The target is a restriction endonuclease from Caldanaerobacter subterraneus.

Target sequence: MTGKEFESFIYDLFERMGYSVRLTPSSRDQGIDLIATKNGLSIGIQAKRYSTKVSNKAIQEAVAGMKYYNLSKVIVITNNYFTKSAIQLAEANEIILWDRTILTEKIRDFYS

Starting nanobody, numbered sequentially along the chain: EVQLVESGGGLVQAGGSLRLSCVASGIDGILLFMAWYRQPPGNERDWVATIVGDWISYADSVKGRFTVSRDNAKNTLYLQMNSLEPEDTATYYCWDFLYDIWGQGTLVTVSS

In silico complex, binder last:
């Protein structure tokens, strides 16, 4: 699965959750791949396929993108897990983390 | 223990059809996030298709010729390949994205 295919899936997932979704421009985005809007609230989404645990680097990119797009909420989504240091950095910056467990539950909820 | 086993590969003439199967065992019921990949001789694995419930996405090179389907009662993923071309010659793999598990592969050879 390419990164674009994972992003397409996440796009569909958030539409099923009731969000209006748009892709950010180009592969040179500022750490945010999609923006989902519902009831006037916009959420940034970083949706990247990782073969290993997600490190601080991904969270740092999400924080930078949160500021660039002036977002109050960002979710980092992976088919894997996060390192302890990534979790700590996300908590310090109010970045929401969806690991494999959470992603699996969303799939069960919206794609049965 | 989770295992994926592909079958249905073989030798077929150009223009022919094959149906591949991927049987899953040891998974808690449902094939949630599955993909087909192929590896042509001497090349990298290429993405073919992804299925998540009723959401299905295809590589451009196979659209209109290949169809992915699923039988949850049999824990089986299918790839129907029609209008086969010599360029479709490859070892075909199924992949569980959430568990990060590959099958052993099944060889498809399309002769001209």
């Amino acid at each position: 699965m390419t990164g674009k295919e994972f992003e397409s899936f996440i796009y569909d997932l958030f539409e099923r959750m009731g969000y209006s979704v748009r892709l950010t421009p180009s592969s040179r985005d500022q750490g945010i791949d999609l923006i989902a809007t519902k009831n006037g609230l916009s959420i940034g989404i970083q949706a990247k396929r990782y073969s290993t645990k997600v490190s601080n680097k991904a969270i740092q990119e999400a924080v930078a993108g949160m500021k660039y797009y002036n977002l109050s909420k960002v979710i980092v989504i992976t088919n894997n897990y996060f390192t302890k240091s990534a979790i700590q950095l996300a908590e310090a910056n109010e970045i929401i983390l969806w690991d494999r467990t959470i992603l699996t539950e969303k799939i069960r909820d919206f794609y049965s | 223990e989770v295992q994926l086993v592909e079958s249905g590969g073989g030798l077929v003439q150009a223009g022919g059809s094959l149906r591949l199967s991927c049987v899953a065992s040891g998974i808690d019921g449902i094939l949630l996030f599955m993909a087909w990949y192929r590896q042509p001789p001497g090349n990298e694995r290429d993405w073919v298709a992804t299925i998540v419930g009723d959401w299905i996405s295809y590589a451009d090179s196979v659209k209109g010729r290949f169809t992915v389907s699923r039988d949850n009662a049999k824990n089986t993923l299918y790839l129907q390949m029609n209008s086969l071309e010599p360029e479709d010659t490859a070892t075909y793999y199924c992949w569980d994205f959430l568990y990060d598990i590959w099958g052993q592969g099944t060889l498809v050879t399309v002769s001209s």

All structures and outcomes here come from computed predictions of the interface, and no affinity has been measured.

The first design changes phenylalanine 33 to tryptophan in the binder's CDR1, where Phe33 rests against the target's Met1, Phe9 and Ile107. This is predicted to destabilize the complex severely. The binder cannot be placed reliably, so there are no contacts to explain why the larger ring fares poorly in this parent.

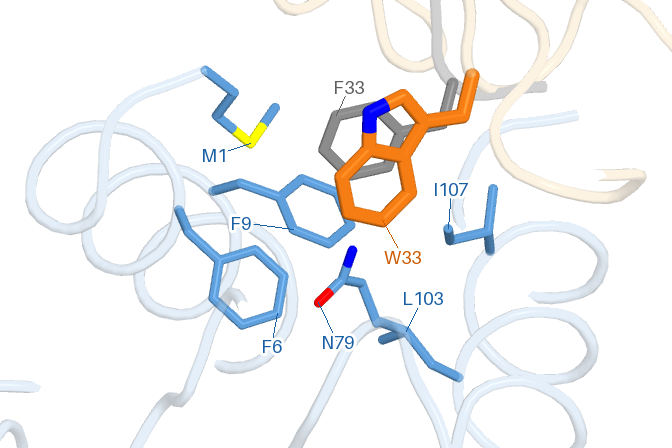
Phenylalanine 33 to tryptophan near Met1, Phe9 and Ile107, with the old side chain gray, the new one orange and target residues blue. Throughout, dashed lines are the polar contacts of just the one model drawn; some don't hold up in repeat predictions, and the text doesn't count them.

Serine 57 to threonine alters a CDR2 residue with no consistent hold on the target. The change is predicted to stabilize the complex, and this design becomes the parent. Thr57 has no steady contact either, so the interface offers no explanation, though a branched side chain may help brace the binder's own strand.

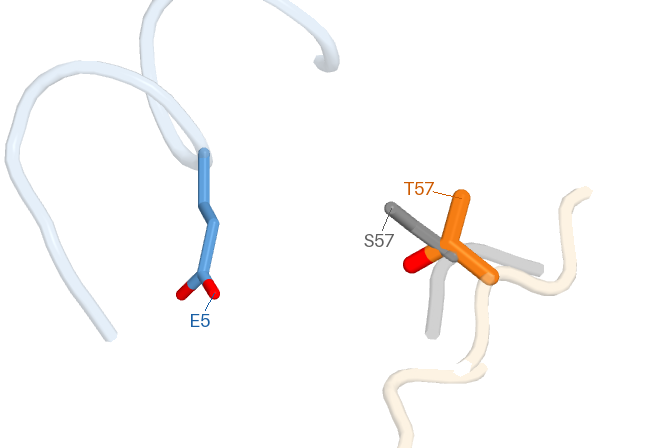
Serine 57 to threonine, with the target's Glu5.

Phenylalanine 33 to threonine is paired with phenylalanine 97 to isoleucine. Phe33 lies on the target's Met1, Phe9 and Ile107, while Phe97, in CDR3, meets Met1, Phe6, Arg49 and Asn79 and hydrogen bonds to Asn79 through its backbone. Strong destabilization is predicted, with no dependable pose. Losing both rings probably strips away much of the hydrophobic packing.

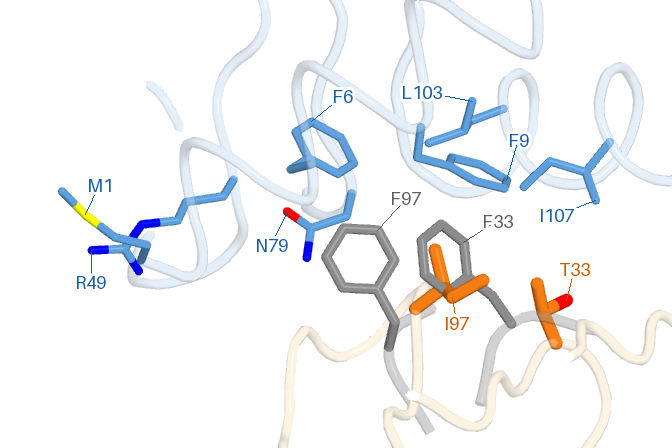
Phenylalanine 33 to threonine and phenylalanine 97 to isoleucine, with the target's Met1, Phe6, Phe9 and Asn79.

Phenylalanine 97 to asparagine replaces that same CDR3 ring on its own. The complex is predicted to be destabilized. Asn97 only grazes the target's Phe6, Arg49 and Asn79. The binder's Asp54 gains contacts with Tyr111 and Ser112 but loses its salt bridge to Arg16, and Phe33 and Tyr37 let go of Met1. A small polar amide seems unable to fill the ring's place.

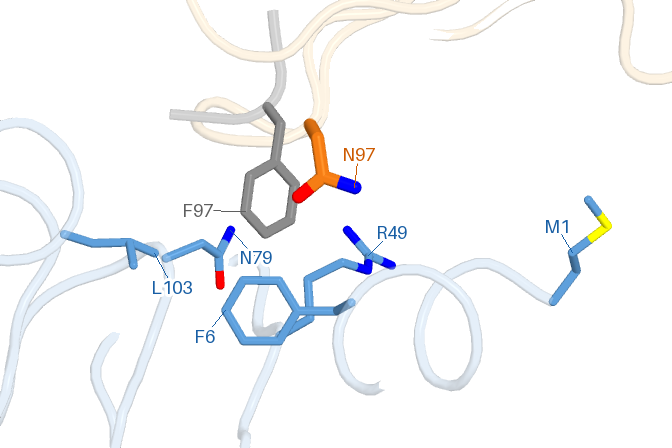
Phenylalanine 97 to asparagine, with the target's Met1, Phe6, Arg49 and Asn79.

Phenylalanine 97 to threonine puts a short, branched residue where the ring meets the target's Met1, Phe6, Arg49 and Asn79. This is predicted to destabilize the complex greatly, and no trustworthy arrangement emerges. Threonine likely lacks the reach and surface that this position needs.

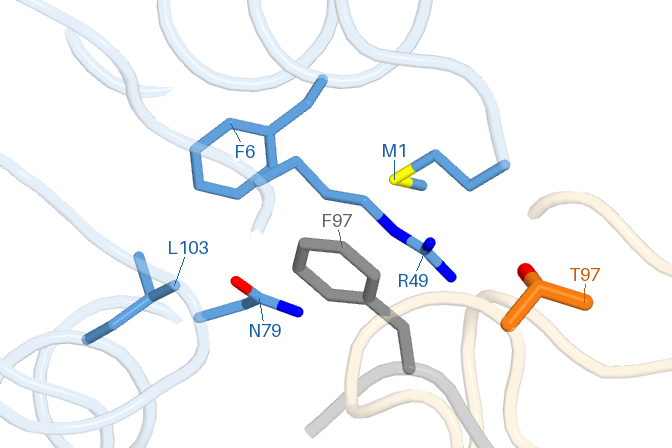
Phenylalanine 97 to threonine, with the target's Met1, Phe6, Arg49 and Asn79.

The next design combines threonine 50 to isoleucine in CDR2 with leucine 98 to tryptophan in CDR3. Thr50 touches the target's Met1, and Leu98 sits against Leu103 and Ile107, its backbone hydrogen bonded to Arg100. The prediction is a large destabilization, with the binder's position unresolved. Either bulkier residue could crowd the interface.

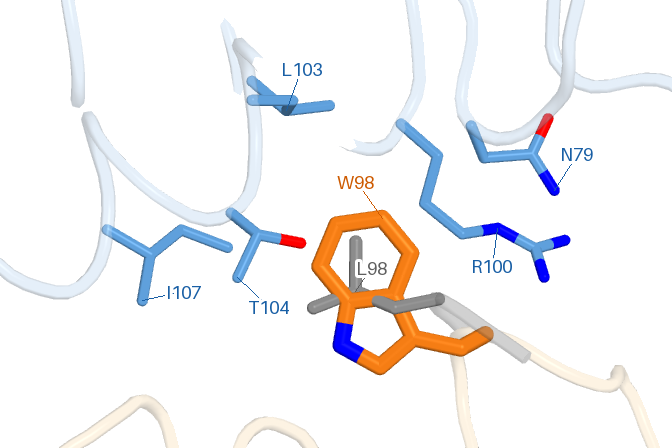
Leucine 98 to tryptophan, with the target's Arg100, Leu103 and Ile107.

Phenylalanine 33 to isoleucine comes with glycine 53 to valine. Phe33 covers the target's Met1, Phe9 and Ile107, whereas Gly53, in CDR2, just brushes Tyr111 and Ser112. Together they are predicted to destabilize the complex sharply, and no reliable pose is found. The missing ring may be responsible, or the loop may need glycine's backbone freedom.

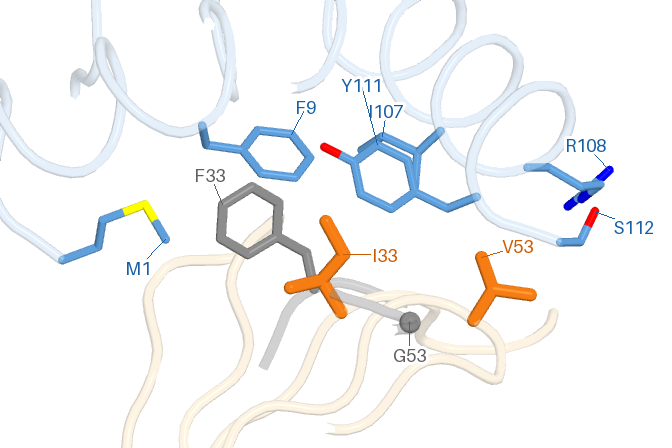
Phenylalanine 33 to isoleucine and glycine 53 to valine, with the target's Met1, Phe9, Ile107 and Tyr111.

In CDR1, aspartate 28 to asparagine is made alongside leucine 32 to methionine. Asp28 skims the target's Arg108, and Leu32 leans on Ile107 and Arg108. A major destabilization is predicted, leaving the binding mode uncertain. Removing a negative charge near the arginine may hurt, as may losing leucine's compact shape.

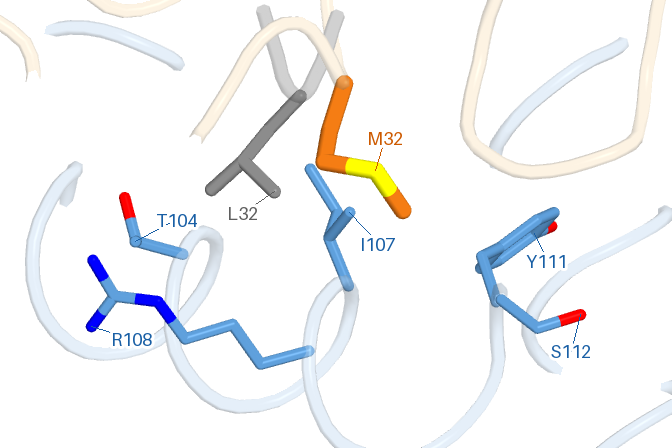
Leucine 32 to methionine, laid onto the parent's pose, with the target's Ile107 and Arg108.

Glycine 53 to arginine and tryptophan 55 to leucine both fall in CDR2. Gly53 hardly meets the target's Tyr111 and Ser112, but Trp55 spreads over Ser8, Phe9, Asp12 and Tyr111. The pair is predicted to destabilize the complex heavily, and the binder finds no convincing position. Leucine probably cannot cover the same surface, and arginine may not suit the loop.

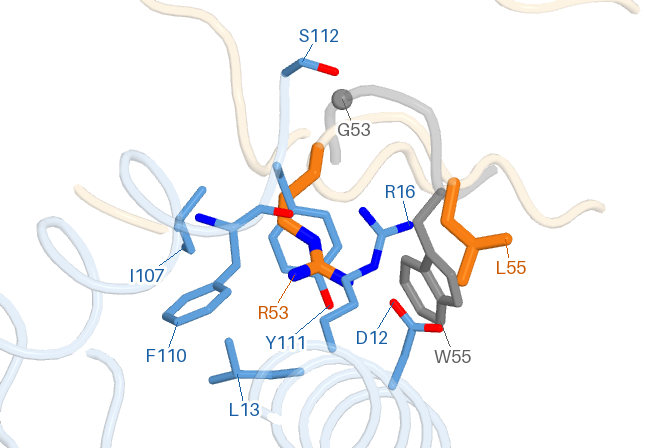
Glycine 53 to arginine and tryptophan 55 to leucine, laid onto the parent's pose, with the target's Asp12, Arg16 and Tyr111.

Glycine 29 to tyrosine in CDR1 accompanies leucine 98 to glutamate. Gly29 is at the fringe of the target's Arg108, while Leu98 contacts Leu103 and Ile107 and bonds to Arg100 through its backbone. These changes are predicted to stabilize the complex, and both enter the parent.

The pose shifts, with Glu98 resting on the target's Thr104 and forming a salt bridge to Arg108, which Tyr29 only grazes. The binder's Phe97 takes over the backbone bond to Arg100, Leu32 reaches Ser112 and Trp47 reaches Met1. Its Trp95 leaves Met1 and Arg49, and its Arg70 loses a hydrogen bond to Ser112. The new charge pair is a plausible reason for the gain, although neither change is tested alone.

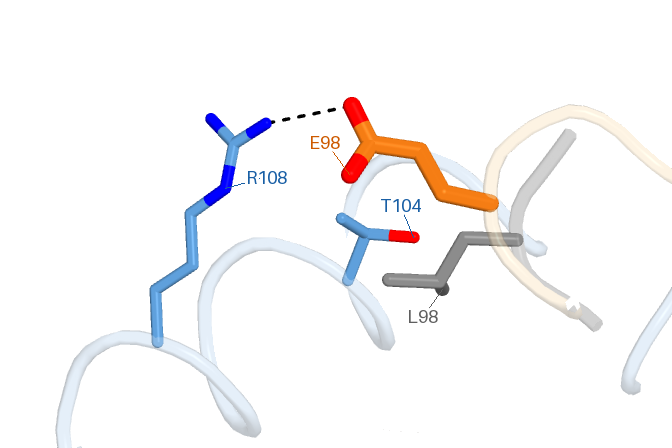
Leucine 98 to glutamate, with the old binder laid onto the new pose, beside the target's Thr104 and Arg108.

Phenylalanine 33 to tryptophan returns, now with aspartate 100 to asparagine in CDR3. Phe33 lies on the target's Met1, Phe9 and Ile107, and the binder's Asp100 forms a salt bridge with the target's Arg100. Stabilization of the complex is predicted, making this design the parent.

Trp33 contacts the target's Met1, Phe6 and Ile107, while Asn100 keeps only a glancing touch on Arg100. The binder's Thr57 now meets Glu5, but Tyr37 loses its hydrogen bond to Met1, and Phe97 leaves Leu103 and Ile107. The shifted pose may accommodate tryptophan better than the starting one, though the change at 100 could also be responsible.

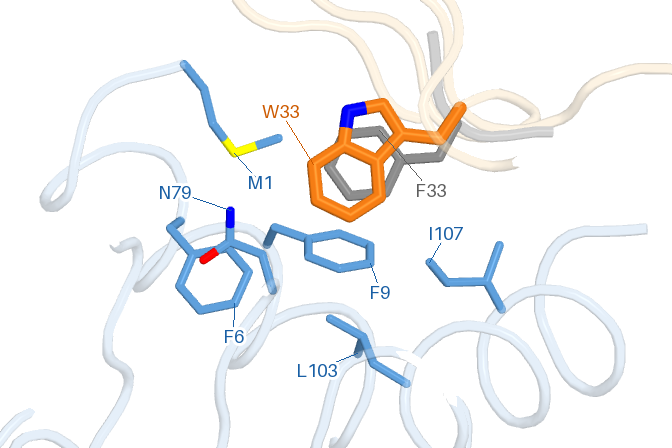
Phenylalanine 33 to tryptophan, with the target's Met1, Phe6, Phe9 and Ile107.

Glycine 53 to tyrosine is joined by aspartate 54 to glutamate. Gly53 brushes the target's Tyr111, and Asp54 forms a salt bridge with Arg16. This design is predicted to destabilize the complex severely and yields no credible pose. Since the negative charge is kept, the cause may be acid length or the loss of glycine.

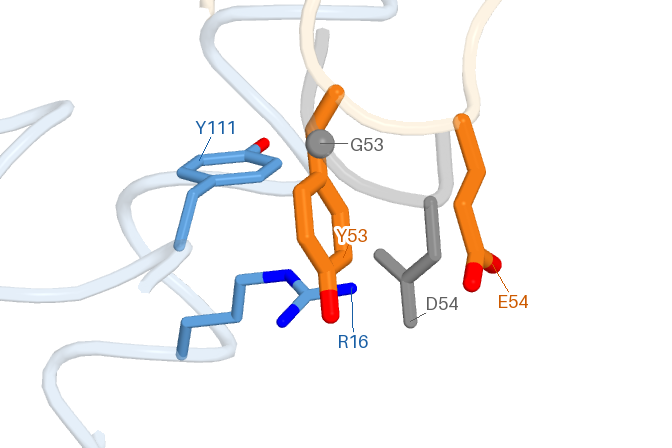
Glycine 53 to tyrosine and aspartate 54 to glutamate, with the target's Arg16 and Tyr111.

Phenylalanine 97 to methionine replaces a ring that now rests on the target's Asn79 and Arg100, with a backbone bond to the latter. The change is predicted to destabilize the complex. Met97 still touches Arg100 but loses both Asn79 and the hydrogen bond, while the binder's Trp33 picks up Leu103. Hydrophobic character alone seems insufficient without the flat ring.

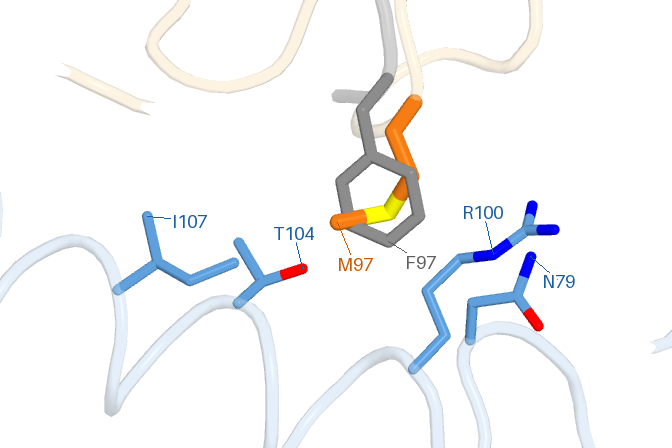
Phenylalanine 97 to methionine, with the target's Asn79 and Arg100.

Phenylalanine 97 to alanine trims the side chain facing the target's Asn79 and Arg100 to a methyl group. Here the predicted destabilization is large. The backbone bond to Arg100 survives, but the packing does not. The binder's Trp33 trades Met1 and Phe6 for Leu103, and Glu98 touches Thr104. The ring therefore appears to matter in itself, and may also hold Trp33 in place.

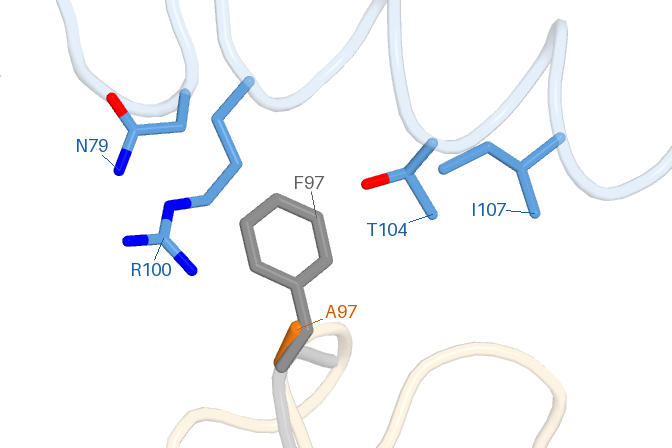
Phenylalanine 97 to alanine, with the target's Asn79 and Arg100.

Glycine 53 to serine is combined with glutamate 98 to isoleucine. Gly53 lightly touches the target's Tyr111, and Glu98 pairs with Arg108. The complex is predicted to be strongly destabilized, with no settled placement of the binder. Isoleucine cannot keep the salt bridge, but the lost glycine could matter as much.

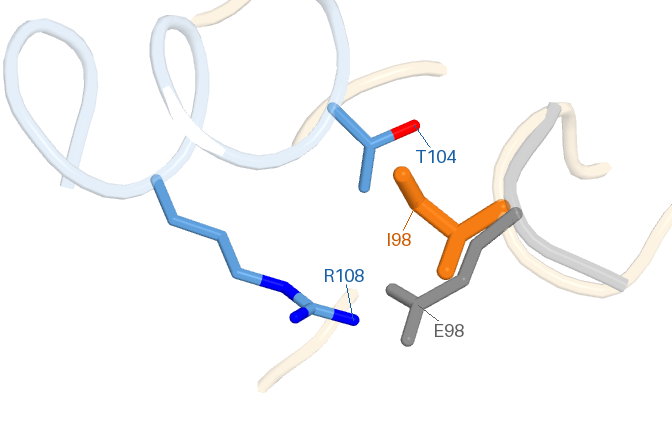
Glutamate 98 to isoleucine, laid onto the parent's pose, with the target's Thr104 and Arg108.

Leucine 32 to isoleucine comes with phenylalanine 97 to tyrosine. Leu32 contacts the target's Ile107, Arg108, Tyr111 and Ser112, and Phe97 contacts Asn79 and Arg100. These changes are predicted to destabilize the complex. Tyr97 preserves the ring's contacts and the backbone bond, but Ile32 loses Tyr111 and the binder's Val52 loses Ile107. That suggests a poorer fit at 32, without ruling out a cost from the added hydroxyl.

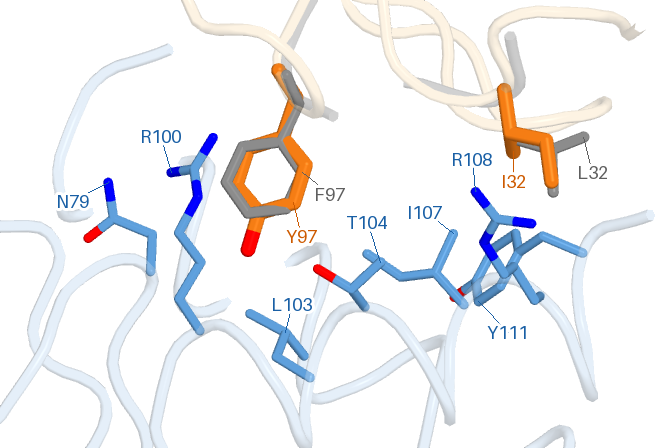
Leucine 32 to isoleucine and phenylalanine 97 to tyrosine, with the target's Asn79, Arg100, Ile107 and Tyr111.

Aspartate 54 to tryptophan replaces the binder's salt bridge partner for the target's Arg16. It is predicted to destabilize the complex greatly. Trp54 lies against Phe9, Leu13, Arg16, Phe110 and Tyr111 and hydrogen bonds to Asp12. The binder's Trp55 gains Glu5 and Asn72 bonds to Tyr111, but Leu32, Thr50 and Val52 lose Ser112, Met1 and Tyr111, respectively. The added packing apparently cannot repay the lost charge pair and the disturbance nearby.

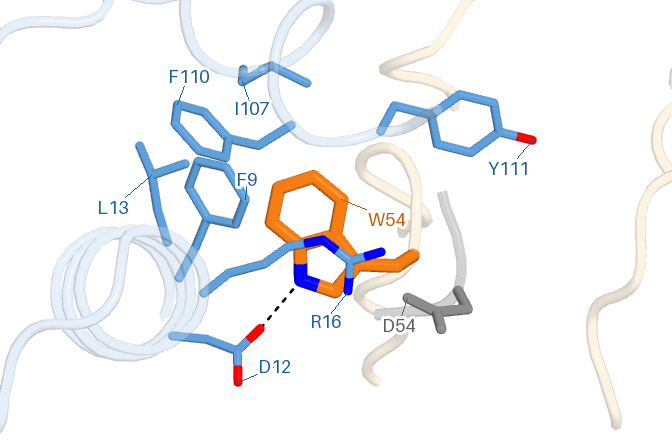
Aspartate 54 to tryptophan, with the target's Phe9, Asp12, Arg16 and Tyr111.

Leucine 32 to lysine is paired with threonine 57 to serine. Leu32 sits against the target's Ile107, Arg108, Tyr111 and Ser112, and Thr57 against Glu5. The prediction is that the complex is destabilized. Lys32 keeps Ile107 and Ser112 and bonds to the backbone of Tyr111, but leaves Arg108, while Ser57 scarcely reaches Glu5. Repulsion from the arginine and loss of the threonine methyl could both contribute.

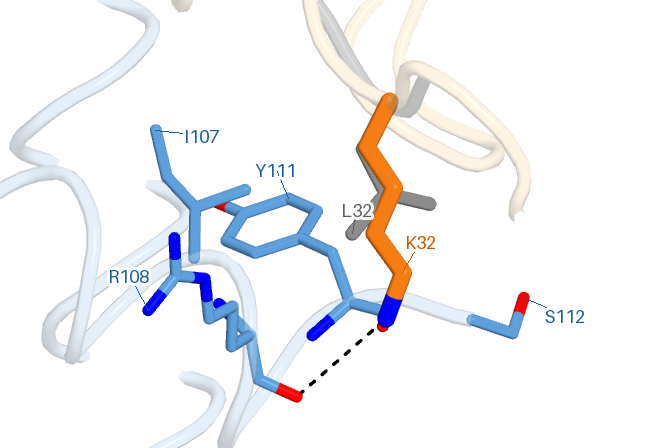
Leucine 32 to lysine, with the target's Ile107, Arg108, Tyr111 and Ser112.

Threonine 50 to isoleucine is tried with aspartate 54 to asparagine. Thr50 touches the target's Met1, and Asp54 pairs with Arg16. A large destabilization is predicted, and no pose can be trusted. Neutral asparagine cannot form the salt bridge, though Ile50 also appeared in an earlier design that fared this badly.

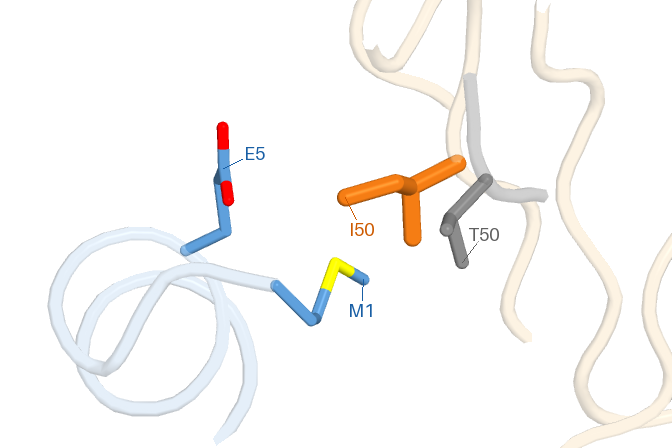
Threonine 50 to isoleucine, with the target's Met1 and Glu5.

The best design overall carries glycine 29 to tyrosine, phenylalanine 33 to tryptophan, serine 57 to threonine, leucine 98 to glutamate and aspartate 100 to asparagine. Its modelled interface is confident, and its complex is predicted to be far more stable than the starting one.

Final sequence: EVQLVESGGGLVQAGGSLRLSCVASGIDYILLWMAWYRQPPGNERDWVATIVGDWITYADSVKGRFTVSRDNAKNTLYLQMNSLEPEDTATYYCWDFEYNIWGQGTLVTVSS

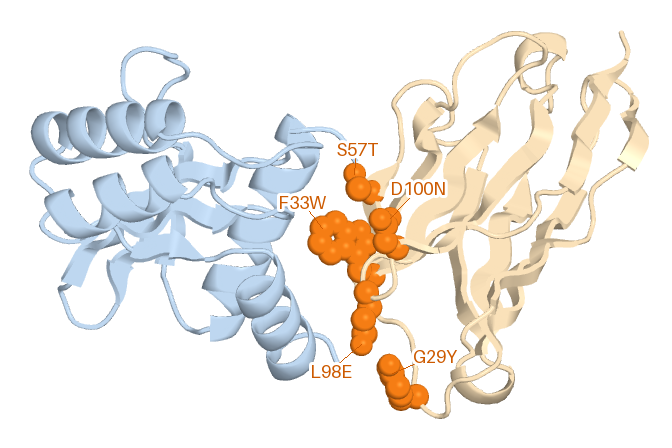
The whole final complex, with the target pale blue, the binder pale orange and the side chains that differ from the start as orange spheres.

The predictions favor a binder that covers the target's hydrophobic patch of Met1, Phe6, Phe9, Ile107 and Tyr111 and places acids beside the flanking arginines. The binder's Trp33, Trp55, Leu32 and Val52 supply that cover, with Trp47 and Thr50 on Met1 and Thr57 against Glu5. Position 33 appears to need an aromatic ring, with tryptophan favored only in the later background. Position 97 does best with phenylalanine, against the target's Asn79 and Arg100. The binder's Asp54 pairs with Arg16, and Glu98 with Arg108.

The predictions disfavor small or nonaromatic residues at 97 and a bulky, uncharged one at 54. Designs that replace the binder's Gly53, Leu32, Thr50 or Trp55 also fare worse, although each includes another change, so the case for keeping those residues is less certain.